The target is a DsrE/DsrF-like family protein from Alcanivorax. Its site is a mostly helical surface bordered by strands and loops.

Target sequence: MANHTLYIATGSHPFSSQFQEMLDMLLTGAAFGQATTLWLTPPALATLKLCPNDTLMQLADFGVRCVTEKPGRGENTTAATPCPVSADPLGYDELLSLRTQCDQILVF

Starting minibinder, 67 residues: SNYEVLAVSDEKIVIMRRIRDERGRPRLLIEVYDKNSGVLVLAPEVRPSAYKRWKEFFDFFLKYENQ

Here is the predicted structure of the unmutated complex.
């Protein structure tokens, strides 16, 4: 049975050592064979829109799934600015289900 | 020896080496190898203060391997 690890990005600057450690760890775990999902919370996504990080383009090569939260509780629509990595927008219930599926949760 | 095995599965082995970067600063090199081919898949360099976090990260997988 493959482990599923969820990484939650909380808004560290994309060029910070904390954000880089997150990327190194999730890619390493995925390379080791871990099922891996990266959840880009709204603060993290906002930071990435301002400071794009090309390393995120490698995520799909290692089979990493990227997810975001759906906008739409009357929030503005500036979320239309593309994330530099393909990401699935998930509703609240889908995010809760994802969290319960994961054996390990790491917050960065 | 100056390396440590962090994790082993049927297909992969992860080792950690203590190295120095170009400026002489200590770093940890986390190497992931395919066991069958010997190919190096990924090798991030991380700060030494992250050792415990990386050790705990892989210790979780070792417990699964011992089922």
């Amino acid at each position: 049975m493959a482990n599923h690890t969820l990484y939650i990005a909380t808004g560290s600057h994309p060029f910070s050592s904390q954000f880089q450690e997150m990327l190194d760890m999730l890619l390493t775990g995925a390379a080791f064979g871990q099922a891996t999902t990266l959840w880009l919370t709204p603060p993290a996504l906002a930071t990435l829109k301002l400071c794009p990080n090309d390393t995120l383009m490698q995520l799909a090569d290692f089979g990493v799934r990227c997810v975001t939260e759906k906008p739409g509780r009357g929030e503005n629509t500036t979320a239309a600015t593309p994330c530099p990595v393909s990401a699935d927008p998930l509703g609240y219930d889908e995010l809760l289900s994802l969290r319960t599926q994961c054996d390990q949760i790491l917050v960065f | 020896s100056n390396y440590e095995v962090l994790a082993v599965s049927d297909e992969k082995i992860v080792i950690m080496r203590r190295i120095r970067d170009e400026r002489g600063r200590p770093r940890l090199l986390i190497e992931v190898y395919d066991k069958n081919s010997g190919v190096l898949v990924l090798a991030p360099e991380v700060r030494p203060s992250a050792y415990k976090r990386w050790k705990e990260f892989f210790d979780f997988f070792l417990k699964y391997e011992n089922q």

The binder's sheet and helix lay across target Met25, Thr28 and Phe32, with the helix reaching a polar rim at target Asn3, Asp103 and Gln104. All structures and outcomes here were computed, and none has experimental confirmation.

Within the binder, K12V+F57S+F60N sharply decreased predicted affinity. Binder Phe57 had lain among target Tyr7, Met25, Gly29, Gln34 and Leu106, Phe60 against target Asp103 and Gln104, and Lys12 against target Phe32. Removing both rings plausibly cost much packing, but the variant could not be placed reliably.

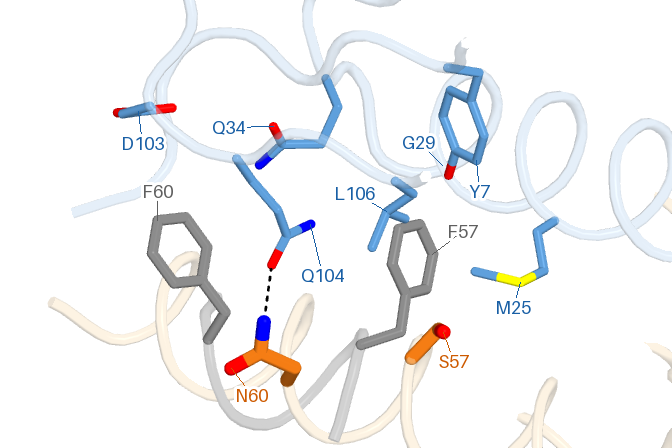
F57S and F60N, with old side chains gray, new ones orange, and target residues including Tyr7, Met25 and Gln104 blue. Throughout, dashed lines are the polar contacts of just the one model drawn; the discussion ignores those that don't recur across predictions.

The V41I+W54Y+Y64Q variant showed better predicted binding and became the working design. Binder Tyr54 kept the tryptophan's contacts with target Met25 and Thr28, gave up Asp24, and hydrogen-bonded to the Met25 backbone. Binder Ile41 still met target Phe62, and Gln64 target Asn3. The new bond may have helped, though no edit was isolated.

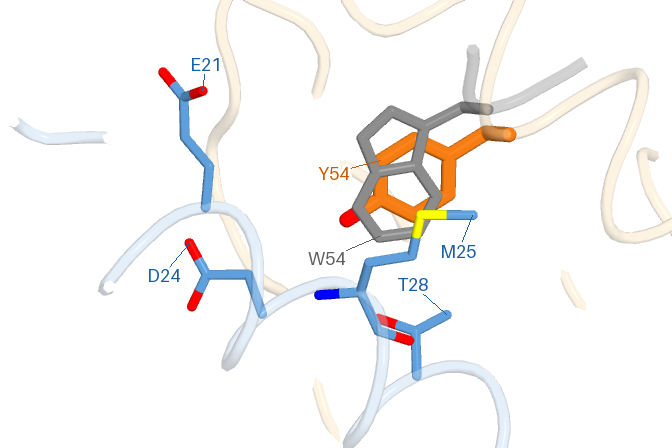
W54Y beside target Glu21, Asp24, Met25 and Thr28.

K12R was examined next, and modelled binding was essentially unaffected. Arginine stayed against target Phe32 and hydrogen-bonded to the target Ala31 backbone, while binder Phe61 lost touch with Phe32, perhaps offsetting that gain. Lysine was retained.

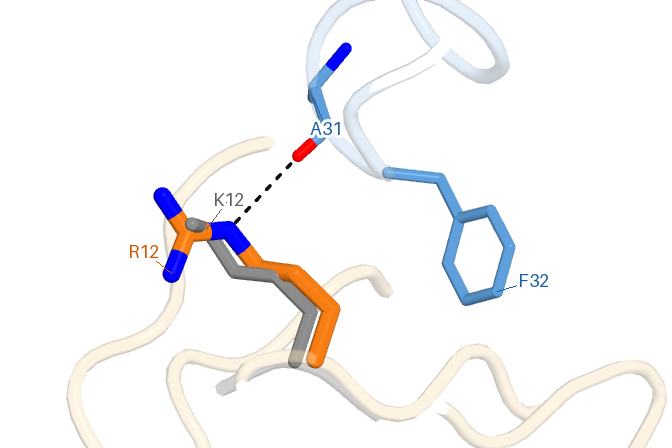
K12R beside target Ala31 and Phe32.

The S9Y+R47K+Q64N change greatly decreased predicted affinity. Binder Tyr9 still touched target Phe32, Lys47 preserved the salt bridge to target Glu21, and Asn64 added a hydrogen bond to target Asn3. These contacts do not explain the loss.

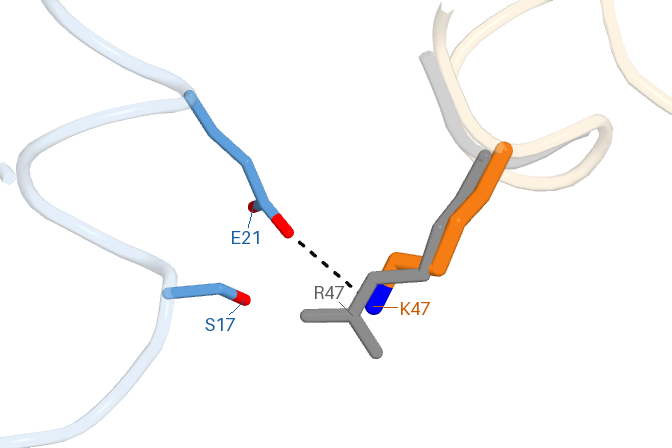
R47K beside target Ser17 and Glu21.

The V8E variant showed about the same computed binding and was not kept. Either side chain only grazed target Phe32, so the charge probably had little to act on.

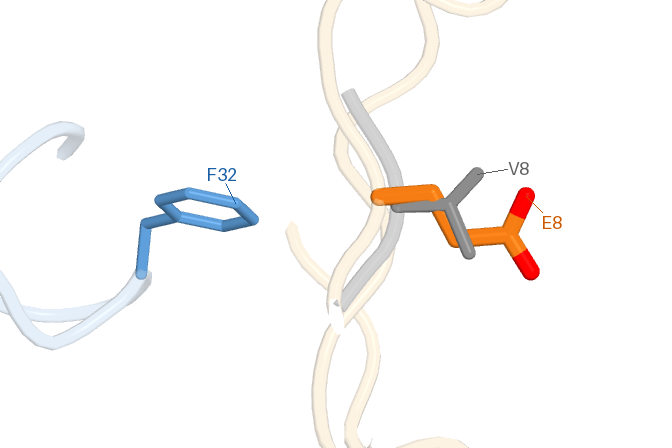
V8E near target Phe32.

With F58I, predicted binding was severely diminished. Binder Phe58 had rested on target Thr28 and Phe32, and the variant had no dependable placement. A shorter, branched side chain probably could not replace the ring's broad face.

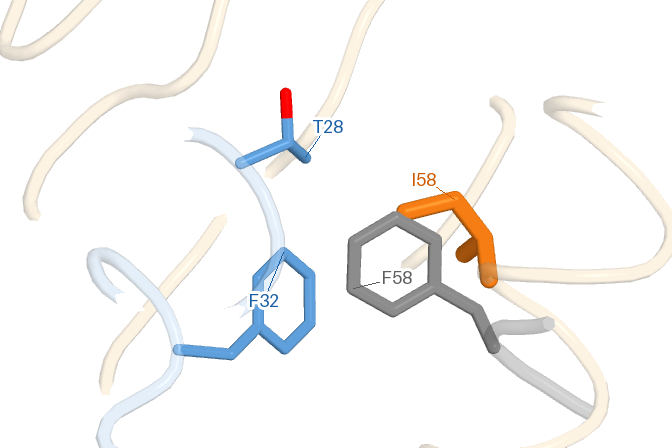
F58I beside target Thr28 and Phe32.

At the same position, F58T decreased predicted affinity. Threonine made no consistent target contact, and gains elsewhere, including a salt bridge from binder Arg53 to target Glu21, did not compensate. This again suggested that the ring's reach mattered, though it left unexplained why isoleucine fared worse.

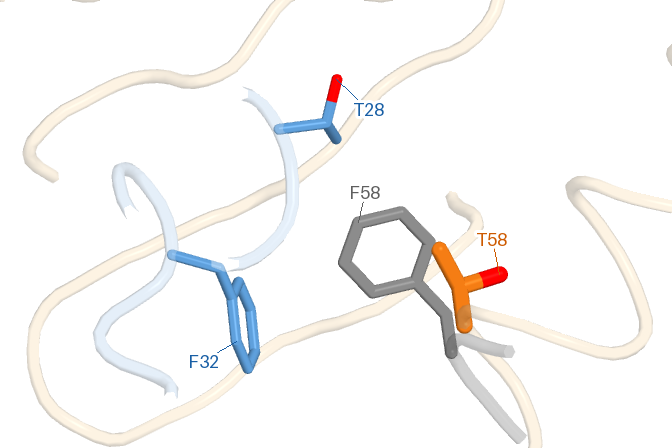
F58T beside target Thr28 and Phe32.

The V8K variant showed essentially unchanged predicted binding, and valine stayed. Lysine also merely brushed target Phe32. Tolerance of either charge fitted a position peripheral to the interface.

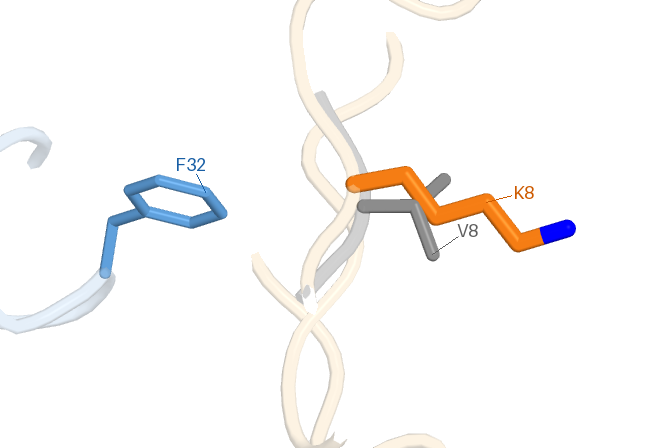
V8K near target Phe32.

Next came S9M+V14T+R53Q, which diminished modelled binding. Binder Met9 and Thr14 remained on target Phe32, while Gln53 kept target Met25 but lacked the contact arginine had made with target Phe108. Shorter reach there, or a more polar neighbour for Phe32, could have contributed.

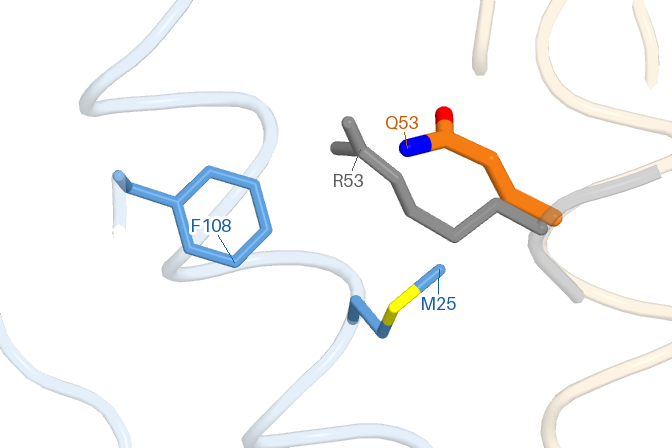
R53Q with target Met25 and Phe108.

The P44V+F57Q+F61Y change increased predicted affinity and was carried into the working design. Binder Val44 touched target Thr28 as well as Asp24. Binder Gln57 gave up target Gly29 and Leu106, kept Met25 and hydrogen-bonded to Gln104, while binder Tyr61 exchanged target Asn3 for Gly29 and retained Phe32 and Gln34. The edits may have complemented one another, with tyrosine covering surface that position 57 had vacated.

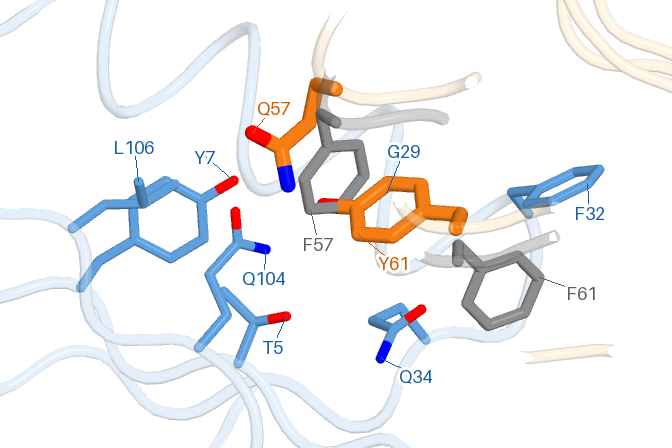
F57Q and F61Y among target residues including Gly29, Phe32, Gln34 and Gln104.

The F60Y variant showed better predicted binding and became the working design. The ring stayed against target Gln104, and the residue now hydrogen-bonded to both the backbone and side chain of target Asp103. Elsewhere, binder Ile30 reached target Thr28, and binder Gln64 bonded to target Asn3. The gain belonged to this edit alone, probably because its hydroxyl suited the polar rim without sacrificing packing.

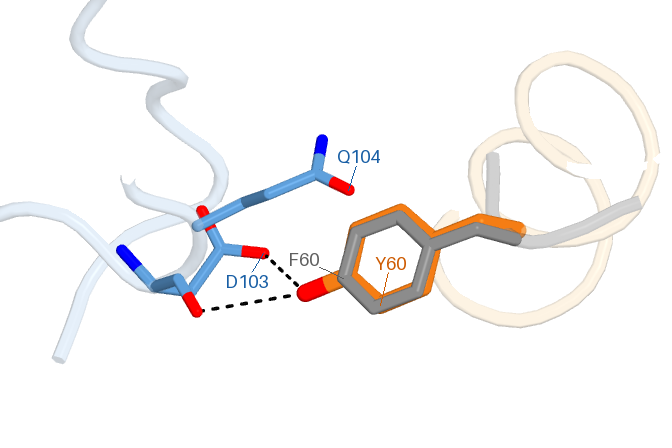
F60Y beside target Asp103 and Gln104.

When L42H+F58M+Y61N was examined, computed binding was greatly diminished. Binder His42 and Asn61 gained hydrogen bonds to target Thr28 and Gln34, respectively, but position 58 lost target Thr28 and position 61 lost target Gly29. Binder Ile30, Ile41 and Val44 also shed contacts. The polar bonds apparently could not repay the lost packing.

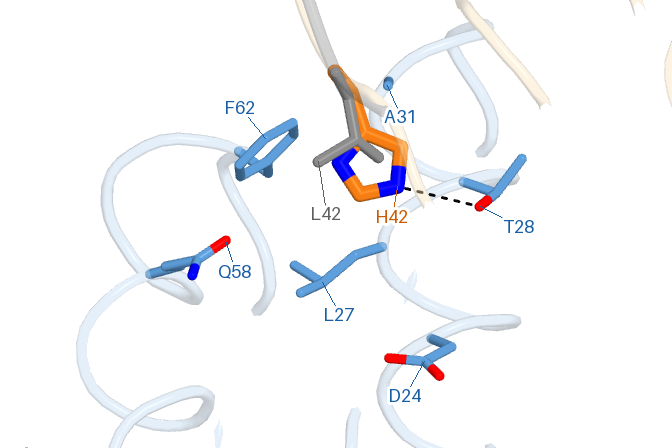
L42H among target residues including Leu27, Thr28, Ala31 and Phe62.

The A7L+K12E+Q57L change sharply decreased predicted affinity. Binder Ala7 and Lys12 had flanked target Phe32, and Gln57 had bonded to target Gln104. Leucine might crowd position 7 and cannot form that side-chain bond at 57, but without a trustworthy pose these remained guesses.

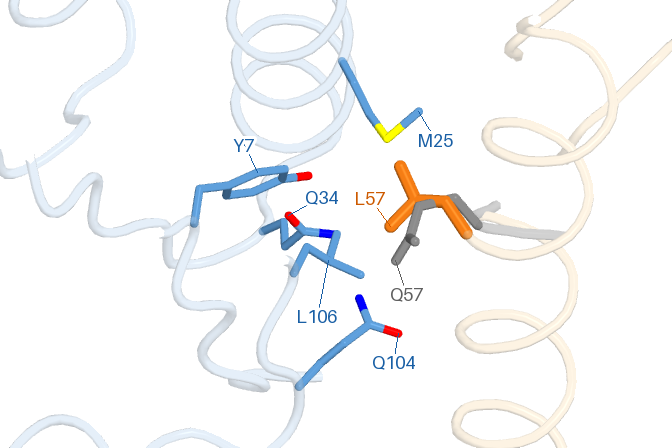
Q57L among target residues including Tyr7, Met25 and Gln104.

The S9W+Y60Q+E65F variant showed much poorer predicted binding. Binder Gln60 lost the tyrosine's hold on target Asp103 and Gln104, Trp9 remained on target Phe32, and Phe65 found no regular partner. The binder also shifted, bringing its Tyr51 and Tyr54 onto target Phe32, so the damage may have extended beyond the rim.

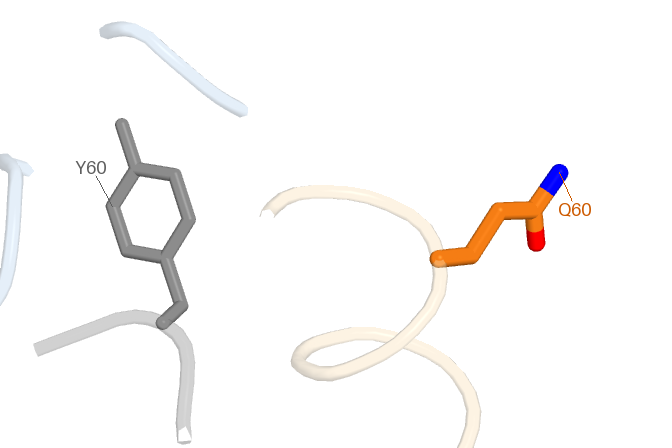
Y60Q, with the old binder laid onto the new pose.

E65L was tried alone, and modelled binding was strongly diminished. Both side chains only skimmed target Phe32, yet the binder moved: its Ala7, Ser9 and Lys12 left that ring, and its Ile30 and Val32 met it instead. Both hydrophobic replacements of binder Glu65 thus accompanied a shift, suggesting that glutamate indirectly favored the original placement.

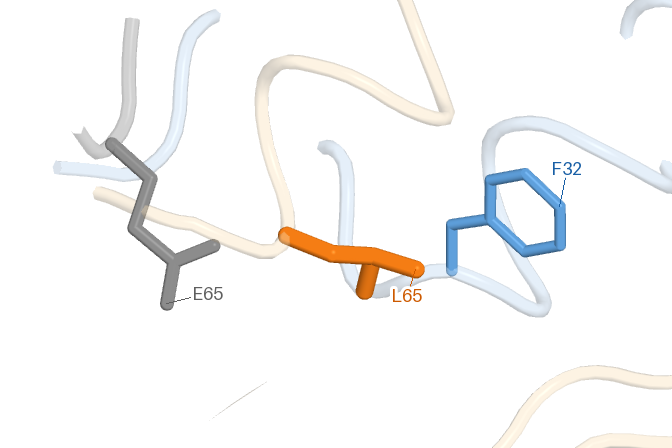
E65L near target Phe32, with the old binder laid onto the new pose.

The K12R+L42Y+Y51K change did not appreciably alter predicted affinity and was not kept. Binder Tyr42 matched leucine's contacts with target Leu27, Thr28, Ala31 and Phe62, suggesting room for a ring. Binder Arg12 again bonded to the target Ala31 backbone, position 51 stayed off the interface, and binder Val44 lost target Thr28.

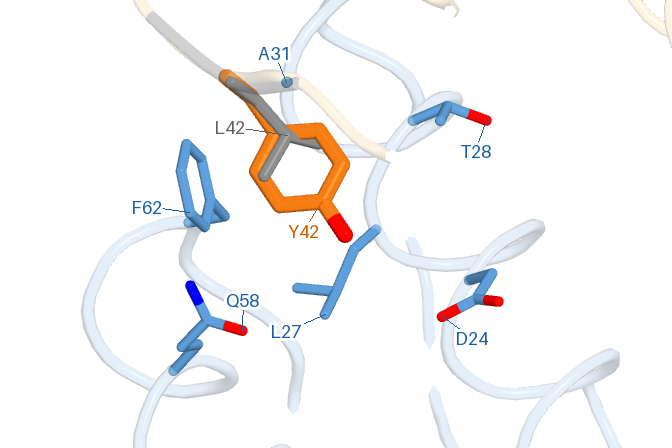
L42Y among target residues including Leu27, Thr28, Ala31 and Phe62.

The R23K variant showed much the same predicted binding and was set aside. This binder loop position kept its charge, and neither side chain consistently reached the target.

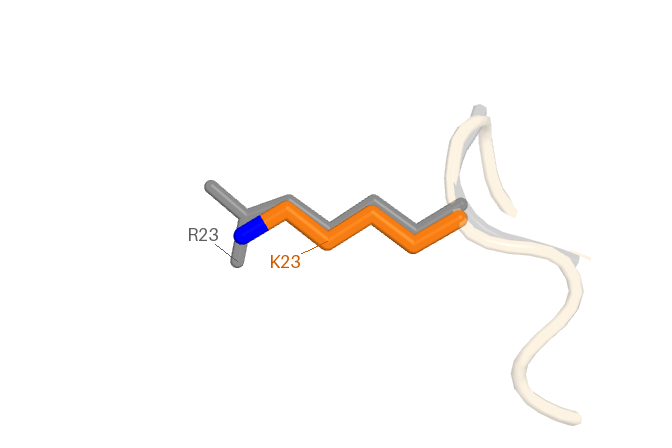
R23K in the binder.

With V44Y+R53H+Q64H, computed binding was greatly diminished. Binder Tyr44 hydrogen-bonded to target Thr28 and the Asp24 backbone, and His53 stayed on target Met25, but His64 lost glutamine's bonds to target Asn3 and Asp103. Binder Ile30 also left target Thr28, and Leu42 left target Ala31. A loosened rim and crowding by tyrosine were both plausible causes.

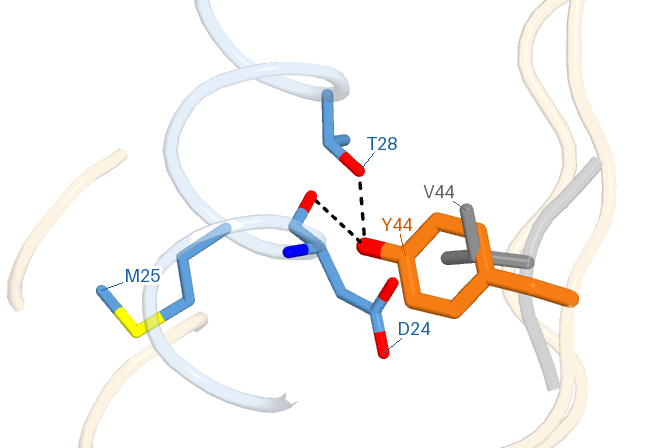
V44Y beside target Asp24, Met25 and Thr28.

The best design overall was the working design reached with F60Y, carrying V41I+P44V+W54Y+F57Q+F60Y+F61Y+Y64Q. It was predicted to bind far better than the start, with a confidently modelled interface.

Final sequence: SNYEVLAVSDEKIVIMRRIRDERGRPRLLIEVYDKNSGVLILAVEVRPSAYKRYKEQFDYYLKQENQ

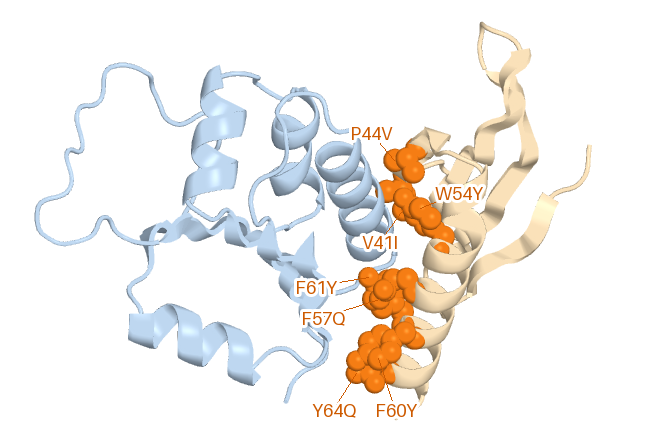
The final complex, with the target pale blue, the binder pale orange, and side chains that differ from the start as orange spheres.

Against this target, the predictions favor close packing at the centre and hydrogen bonds toward the rim. Target Thr28 and Phe32 are best served by phenylalanine at binder position 58, among the residues tried. Binder Ala7, Ser9, Lys12, Val14, Tyr61 and Leu62 complete the enclosure of that target ring. On the binder's sheet, nonpolar Ile30, Ile41, Leu42 and Val44 cover the target's helical face, and tyrosine appears tolerable at 42.

For polar contacts, the clearest preference is binder Tyr60, which packs while bonding to target Asp103. Binder Tyr54 at the target Met25 backbone, Gln57 at target Gln104 and Gln64 at target Asn3 and Asp103 are favored too, though only as parts of combined edits. Binder Arg47 supplies a salt bridge to target Glu21, while positions 8 and 23 appear to offer little.

The predictions argue against shorter, branched side chains at binder position 58, hydrophobic ones at 65, and combinations that remove the ring at 60 or 61. They also discourage adding hydrogen bonds at the expense of the packing around target Thr28 and Phe32.